# Designing a nanobody against an Acaryochloris DUF4259 protein

Our target is the DUF4259 domain-containing protein from Acaryochloris: MGAWGYGNFENDDAMDWVADLEGYSDDGMIIDTLNTIIDQADDYPEAPECSGAVVAAEAVAALLGEPHEDCPDEIDAWVEERTSPSATLVAKARQAVEVIMSNSELKDLWQESEDFEAWQSSLEDLLTRLPY

Our starting nanobody, numbered sequentially along its chain: QVQLQESGGGLVQAGGSLRLSCVASGRDFSKDEMVWFRQAPGKERKFVAAILGDDTIYAESVKGRFTISRDNAKNTVHLQMNSLKPEDTAVYYCHSQSPSGYEEYWGKGTQVTVSS

Backbone model:
Amino acid sequence: MGAWGYGNFENDDAMDWVADLEGYSDDGMIIDTLNTIIDQADDYPEAPECSGAVVAAEAVAALLGEPHEDCPDEIDAWVEERTSPSATLVAKARQAVEVIMSNSELKDLWQESEDFEAWQSSLEDLLTRLPY
Amino acid sequence: QVQLQESGGGLVQAGGSLRLSCVASGRDFSKDEMVWFRQAPGKERKFVAAILGDDTIYAESVKGRFTISRDNAKNTVHLQMNSLKPEDTAVYYCHSQSPSGYEEYWGKGTQVTVSS
């Protein structure tokens, strides 16, 4: 995994996802990314898909007006002319993050590092910005 | 005049079933996202289930027990609630959001009470 920190945007998979978002005029990429994790909740989602889904959930938080301090300019630009996300999208974002934190390759990789608790805290912070 | 009107609430024993309906009027709601929320006394309102087109999603606490469905010809959304538990006791609210996200509406709620 090409990562330089535990932050939600501090890895290659996250930044690849951000670059691809510019090609979408609606929330379809976000929905598809989150559904990939939700649909695989019992199938041990792989780290690249999980890293993308965390960024997708951060984009949903940004749509709610609660962007992460380190949110990439590409996401800020994408959300600028859009309205609040649907309740469905928020629910999907929350559920994807919860799956990632409980049963995923990404969790298991971070669990072997000294940064595991910091990684967990970053996702718990994200959940606080995605109200049910 | 846009309105959402819930019905189907009531008192039921634990393990029982209820079917809630939300009838929307005043325009076509077939492309809106329709959501059920619930609020227990003294608690924050919580997400229960949503439907948009064919896509459905459920809160973990109700997954497998509740089913959301819609009948676009009647502008109606249903929540089938099976295997009810006392912790399901709440006022259930119907909510709609237009595809643009700029129009949203709330019903007045319907009380569901589950006795042990």

Every structure and binding effect we discuss is a computational prediction, not something measured at the bench.

## 1. D55Y

We begin in the nanobody's CDR2 with D55Y, and predicted binding is weaker. D55 forms a salt bridge with the target's K92. Tyrosine trades that charge for a bulky ring, but the variant has no reliable pose, so we cannot tell which difference matters.

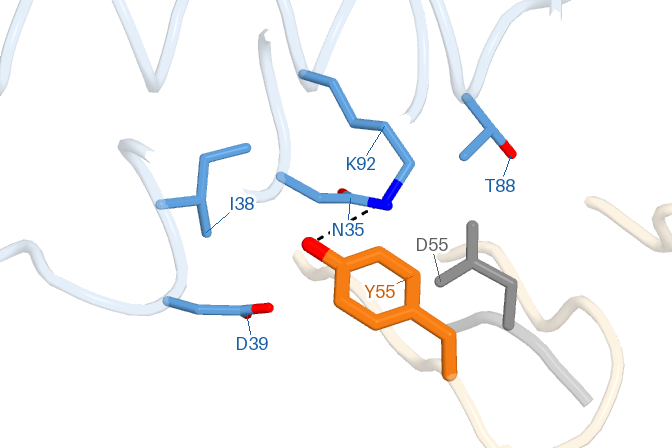
D55Y near target I38, T88 and K92, with the old side chain gray, the new one orange and target residues blue. Throughout, dashed lines are the polar contacts of just the one model drawn; some don't hold up in repeat predictions, and the text doesn't count them.

## 2. D55I

At the same position, D55I also gives weaker predicted binding than the start. A branched, oily side chain replaces the partner of target K92, and the nanobody's placement becomes uncertain. Perhaps this spot dislikes large hydrophobic groups. We stay with the starting design.

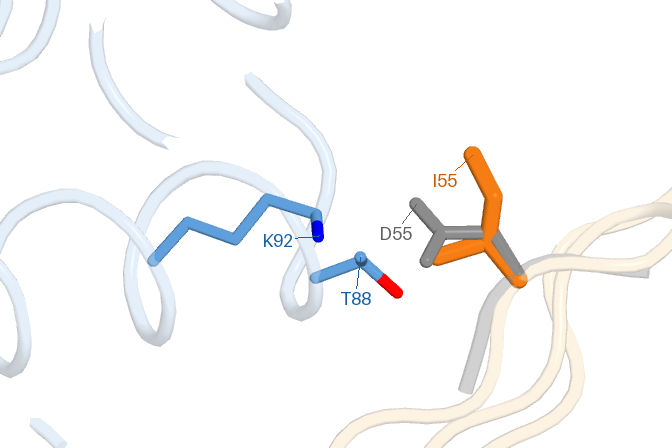
D55I overlaid on the earlier pose, beside target T88 and K92.

## 3. E33D

Now to CDR1, where E33D makes predicted binding weaker. E33 hydrogen-bonds to the target's S86 and T88, and to the backbone of A87 and T88 at the start of a helix. Exposed backbone NH groups there typically welcome a carboxylate. Aspartate keeps the charge but is one carbon shorter, so it may not reach, though we lack a trustworthy pose to check.

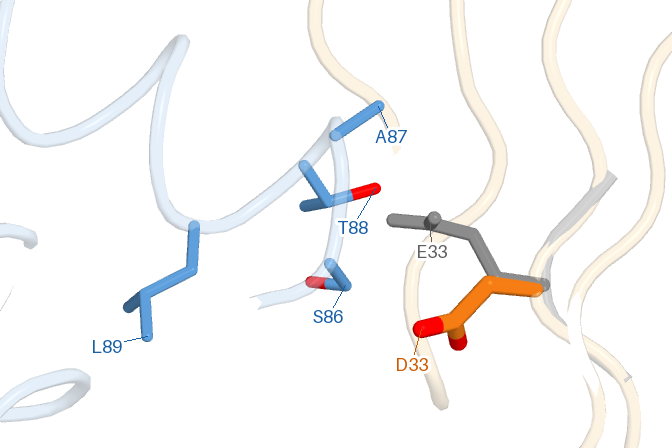
E33D overlaid on the earlier pose, by target S86, A87 and T88.

## 4. Y102R

With Y102R in CDR3, predicted binding is about the same. Tyrosine rests against the target's T83, whereas arginine only grazes it, which suggests the ring itself contributes little. We leave this change behind.

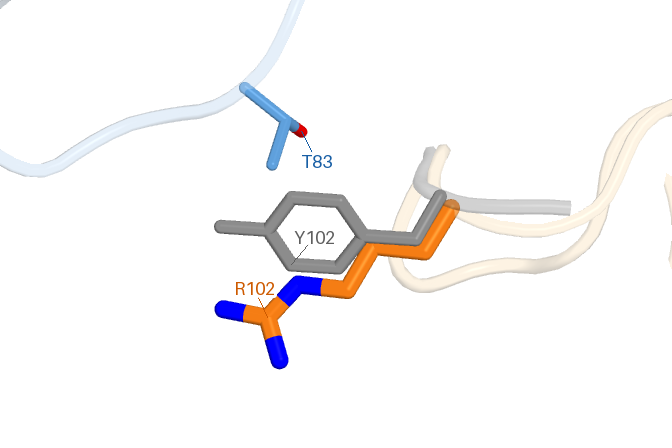
Y102R next to target T83.

## 5. Q97R

Staying in CDR3, we try Q97R, and predicted binding is far stronger. Glutamine merely brushes the target from S84 to A87. Arginine hydrogen-bonds to target T83 and the backbone of S84, and lies against S86. Its length and donor-rich tip probably let it engage oxygen atoms along this loop. This becomes the running best.

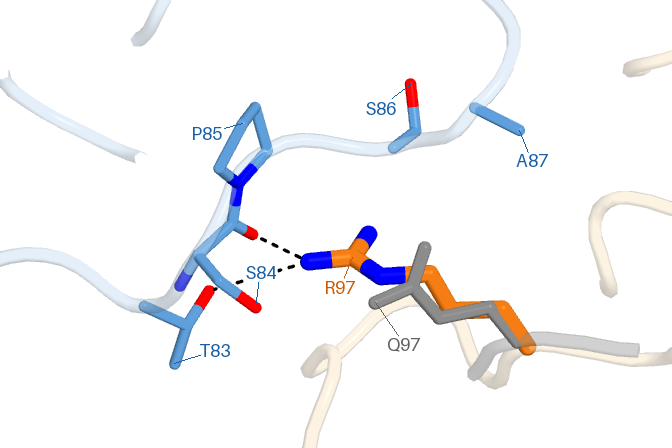
Q97R along target residues T83 to A87.

## 6. E33N and Y102W

This step pairs E33N with Y102W, giving much weaker predicted binding and no dependable pose. Asparagine lacks the reach and charge that E33 brings to target A87 and T88, while tryptophan enlarges the ring beside target T83. Step 3 makes me suspect E33N, but we cannot separate the two.

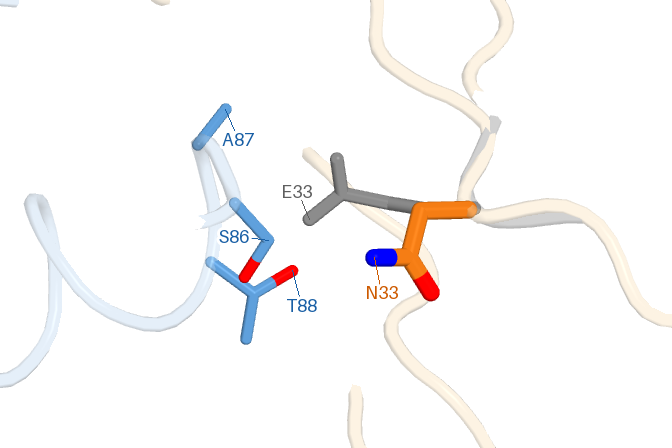
E33N overlaid on the earlier pose, near target S86, A87 and T88.

## 7. V35N and D55E

Combine V35N with D55E, and predicted binding is weaker than for the running best. E55 preserves the salt bridge to target K92. However, the nanobody's V35 sits against target A87, and polar N35 hardly meets it. The nanobody's E33 also shifts its packing from target S86 and A87 to T88. A poorer fit around A87 is plausible, although either change could be responsible.

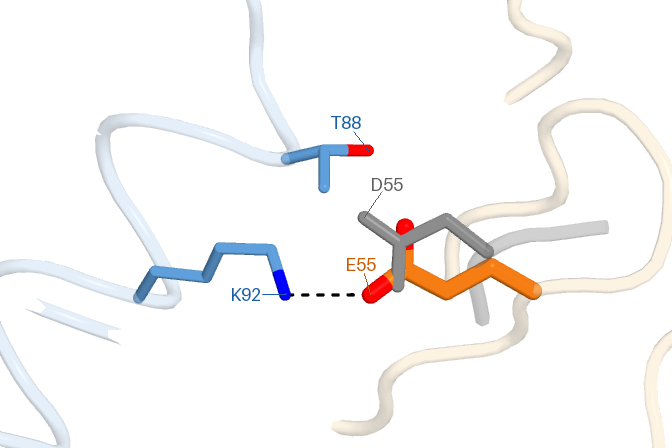
D55E with target T88 and K92.

## 8. P99A

What about P99A in CDR3? Predicted binding is essentially unchanged. Neither proline nor alanine makes lasting contact with the target, and the loop seems to tolerate losing proline's rigidity. The running best keeps P99.

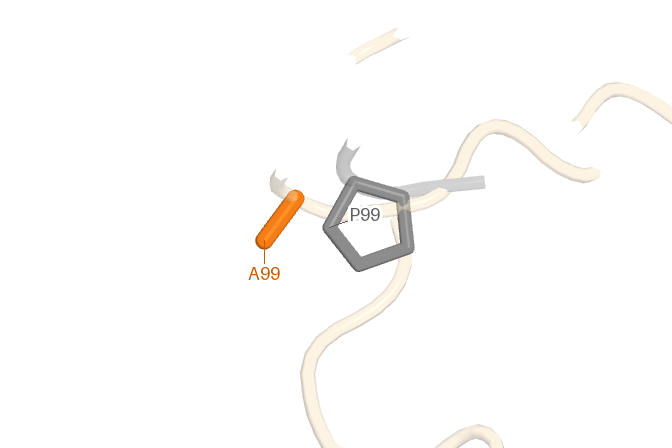
P99A, with no target residue close enough to draw.

## 9. V35L and R97W

Next come V35L and R97W, which leave predicted binding far weaker, without a convincing pose. Leucine may crowd target A87, where valine fits. Tryptophan is unlikely to reproduce arginine's hydrogen bonds to target T83 and S84. Either could explain the loss, and we keep neither.

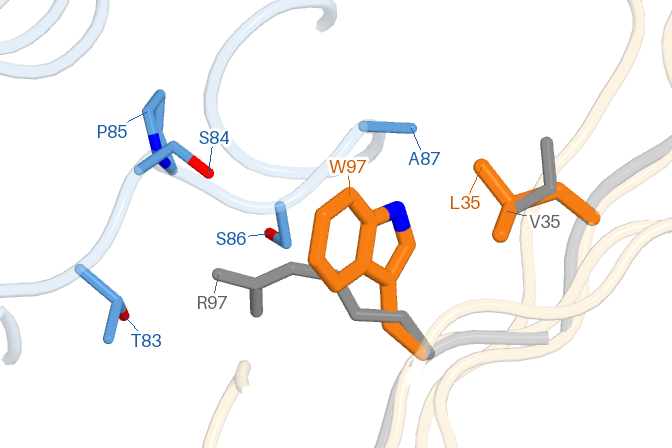
R97W and V35L overlaid on the earlier pose, along target T83 to A87.

## 10. L52M and A59L

Back in CDR2, L52M and A59L together make predicted binding stronger. Position 52 has no persistent target contact before or after. A59 only skims target Q95, while L59 settles against target Y132, whose aromatic ring is a natural partner for leucine. That contact is the visible explanation, but methionine could contribute indirectly. Both changes enter the running best.

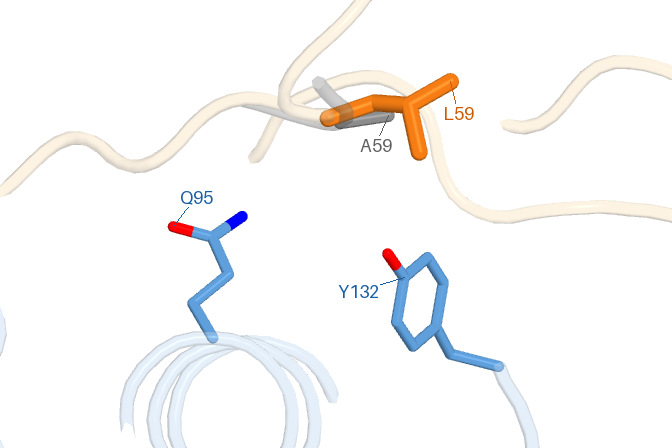
A59L with target Q95 and Y132.

## 11. V35Y and Y58L

When we make V35Y and Y58L, predicted binding is much weaker and the pose is unresolved. Tyrosine may be too large for valine's place against target A87. Y58 hydrogen-bonds to target Q95 through its own backbone, which leucine could do in principle, though a different side chain might shift that backbone. We cannot apportion the blame.

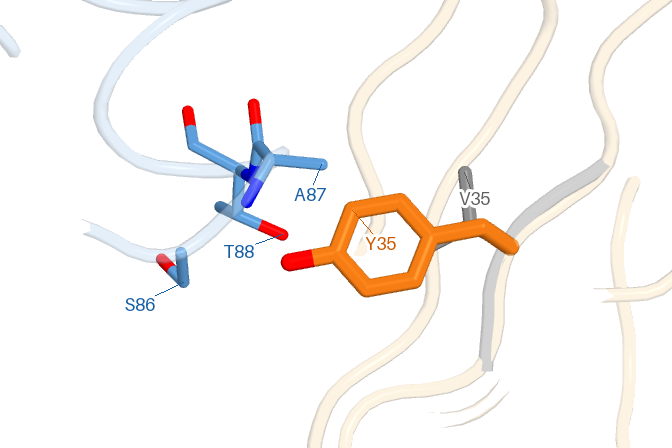
V35Y overlaid on the earlier pose, facing target S86, A87 and T88.

## 12. R97Q

R97Q restores the original glutamine, and predicted binding becomes far weaker. The hydrogen bond to the target's S84 backbone and the packing against S86 give way to glancing contacts. Because this single change mirrors step 5, we have good evidence that arginine itself matters. R97 stays.

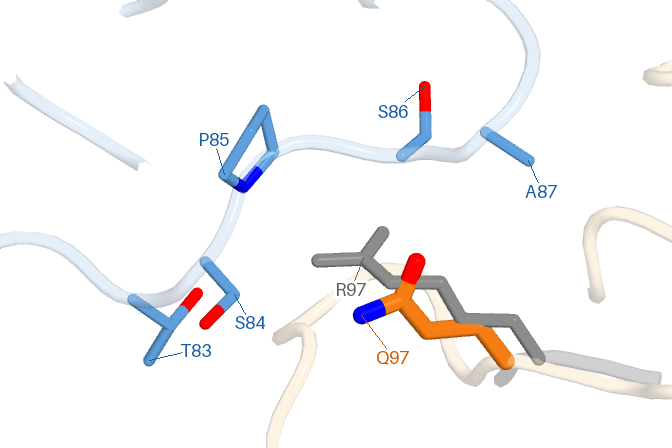
R97Q beside target residues T83 to A87.

## 13. D55P and Y102L

For D55P with Y102L, predicted binding is stronger, and both join the running best. L102 leans on target T83, as tyrosine does. P55 gives up the salt bridge to target K92 and holds no steady contact of its own.

Now notice what happens elsewhere in the nanobody. F37 gains contact with target A87, and T56 both hydrogen-bonds to and presses against target T88, while L59 loses its packing with target Y132. Proline may reshape CDR2 in a way the earlier replacements do not, although its effect is not isolated. Evidently this design can do without the salt bridge.

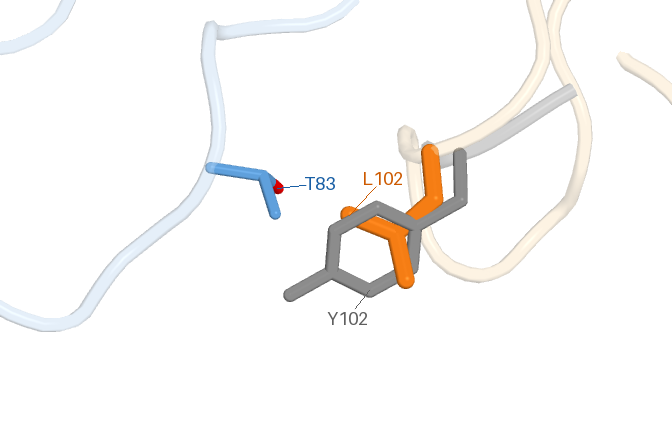
Y102L beside target T83.

## 14. E33K and R97V

Put E33K together with R97V, and we get much weaker predicted binding with no credible pose. Lysine reverses the charge facing the backbone of target A87 and T88. Valine's side chain cannot donate arginine's hydrogen bond to target S84. Earlier steps suggest that both are costly.

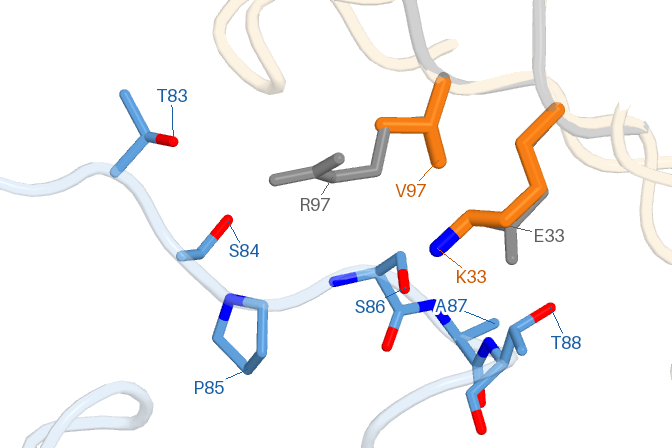
E33K and R97V overlaid on the earlier pose, along target T83 to T88.

## 15. M52L and T56L

Here the changes are M52L and T56L, and predicted binding is far weaker. In the running best, M52 just grazes target T88, while T56 nestles against it and forms a hydrogen bond. Leucine has no hydroxyl, so I suspect position 56. With paired changes and an uncertain pose, that remains an inference.

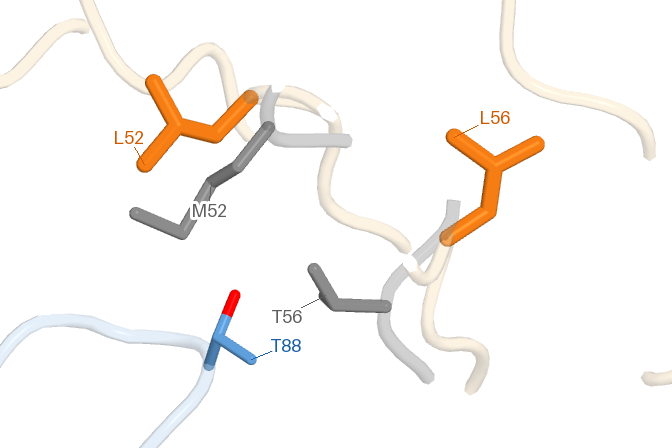
T56L and M52L around target T88.

## 16. T56Y and G101V

T56Y plus G101V yields much weaker predicted binding, and the complex cannot be placed reliably. Tyrosine has a hydroxyl, but probably holds it too far out to copy threonine's bond to target T88. G101 lightly touches target T83 and S84, and valine there could crowd them or strain CDR3. Neither change is kept.

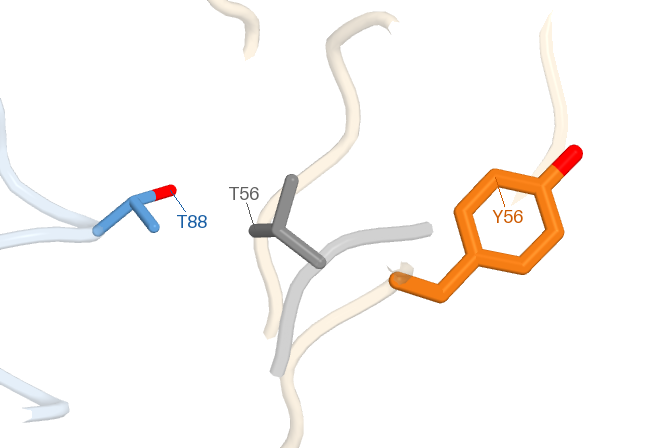
T56Y overlaid on the earlier pose, near target T88.

## What this target wants

Our overall best comes from step 13 and carries L52M, D55P, A59L, Q97R and Y102L. Its predicted binding is far stronger than the start's, and its interface is modelled with confidence.

Here is its sequence: QVQLQESGGGLVQAGGSLRLSCVASGRDFSKDEMVWFRQAPGKERKFVAAIMGDPTIYLESVKGRFTISRDNAKNTVHLQMNSLKPEDTAVYYCHSRSPSGLEEYWGKGTQVTVSS

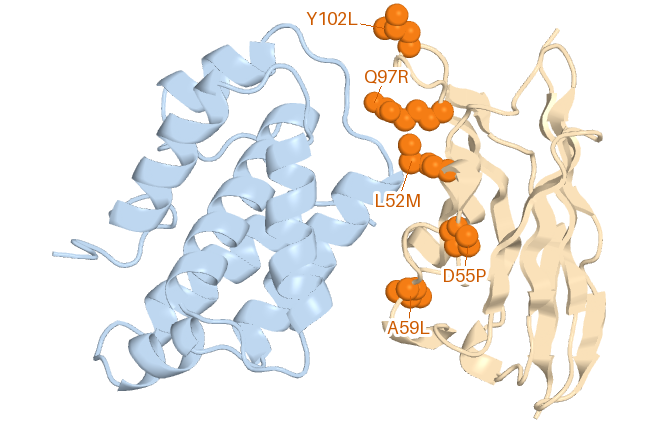
The whole final complex, with the target pale blue, the nanobody pale orange and side chains that differ from the start as orange spheres.

So what should you take home? The predictions favor well-placed hydrogen bonds along the target's T83 to T88. That means a binder with arginine at 97 for the S84 backbone, glutamate at 33 for the helix start at A87 and T88, and probably a small hydroxyl-bearing residue at 56 for T88. The nanobody's S100 backbone and E104 add bonds to target T83 and S84, respectively.

Around these, the predictions favor hydrophobic packing. The nanobody's compact V35 and aromatic F37 meet target A87, its F47 spans target A87, A91 and Y132, and its I57 lies along the target helix, beside the backbone bond from Y58 to target Q95. We never vary F37, F47 or I57, so their importance rests on contacts alone.

The predictions argue against shortening or recharging the binder's E33 and against replacing R97. Less directly, the paired changes warn against bulk at 35 and 56. At 55, tyrosine and isoleucine fare poorly, yet the best design needs neither a salt bridge there nor an aromatic ring at 102.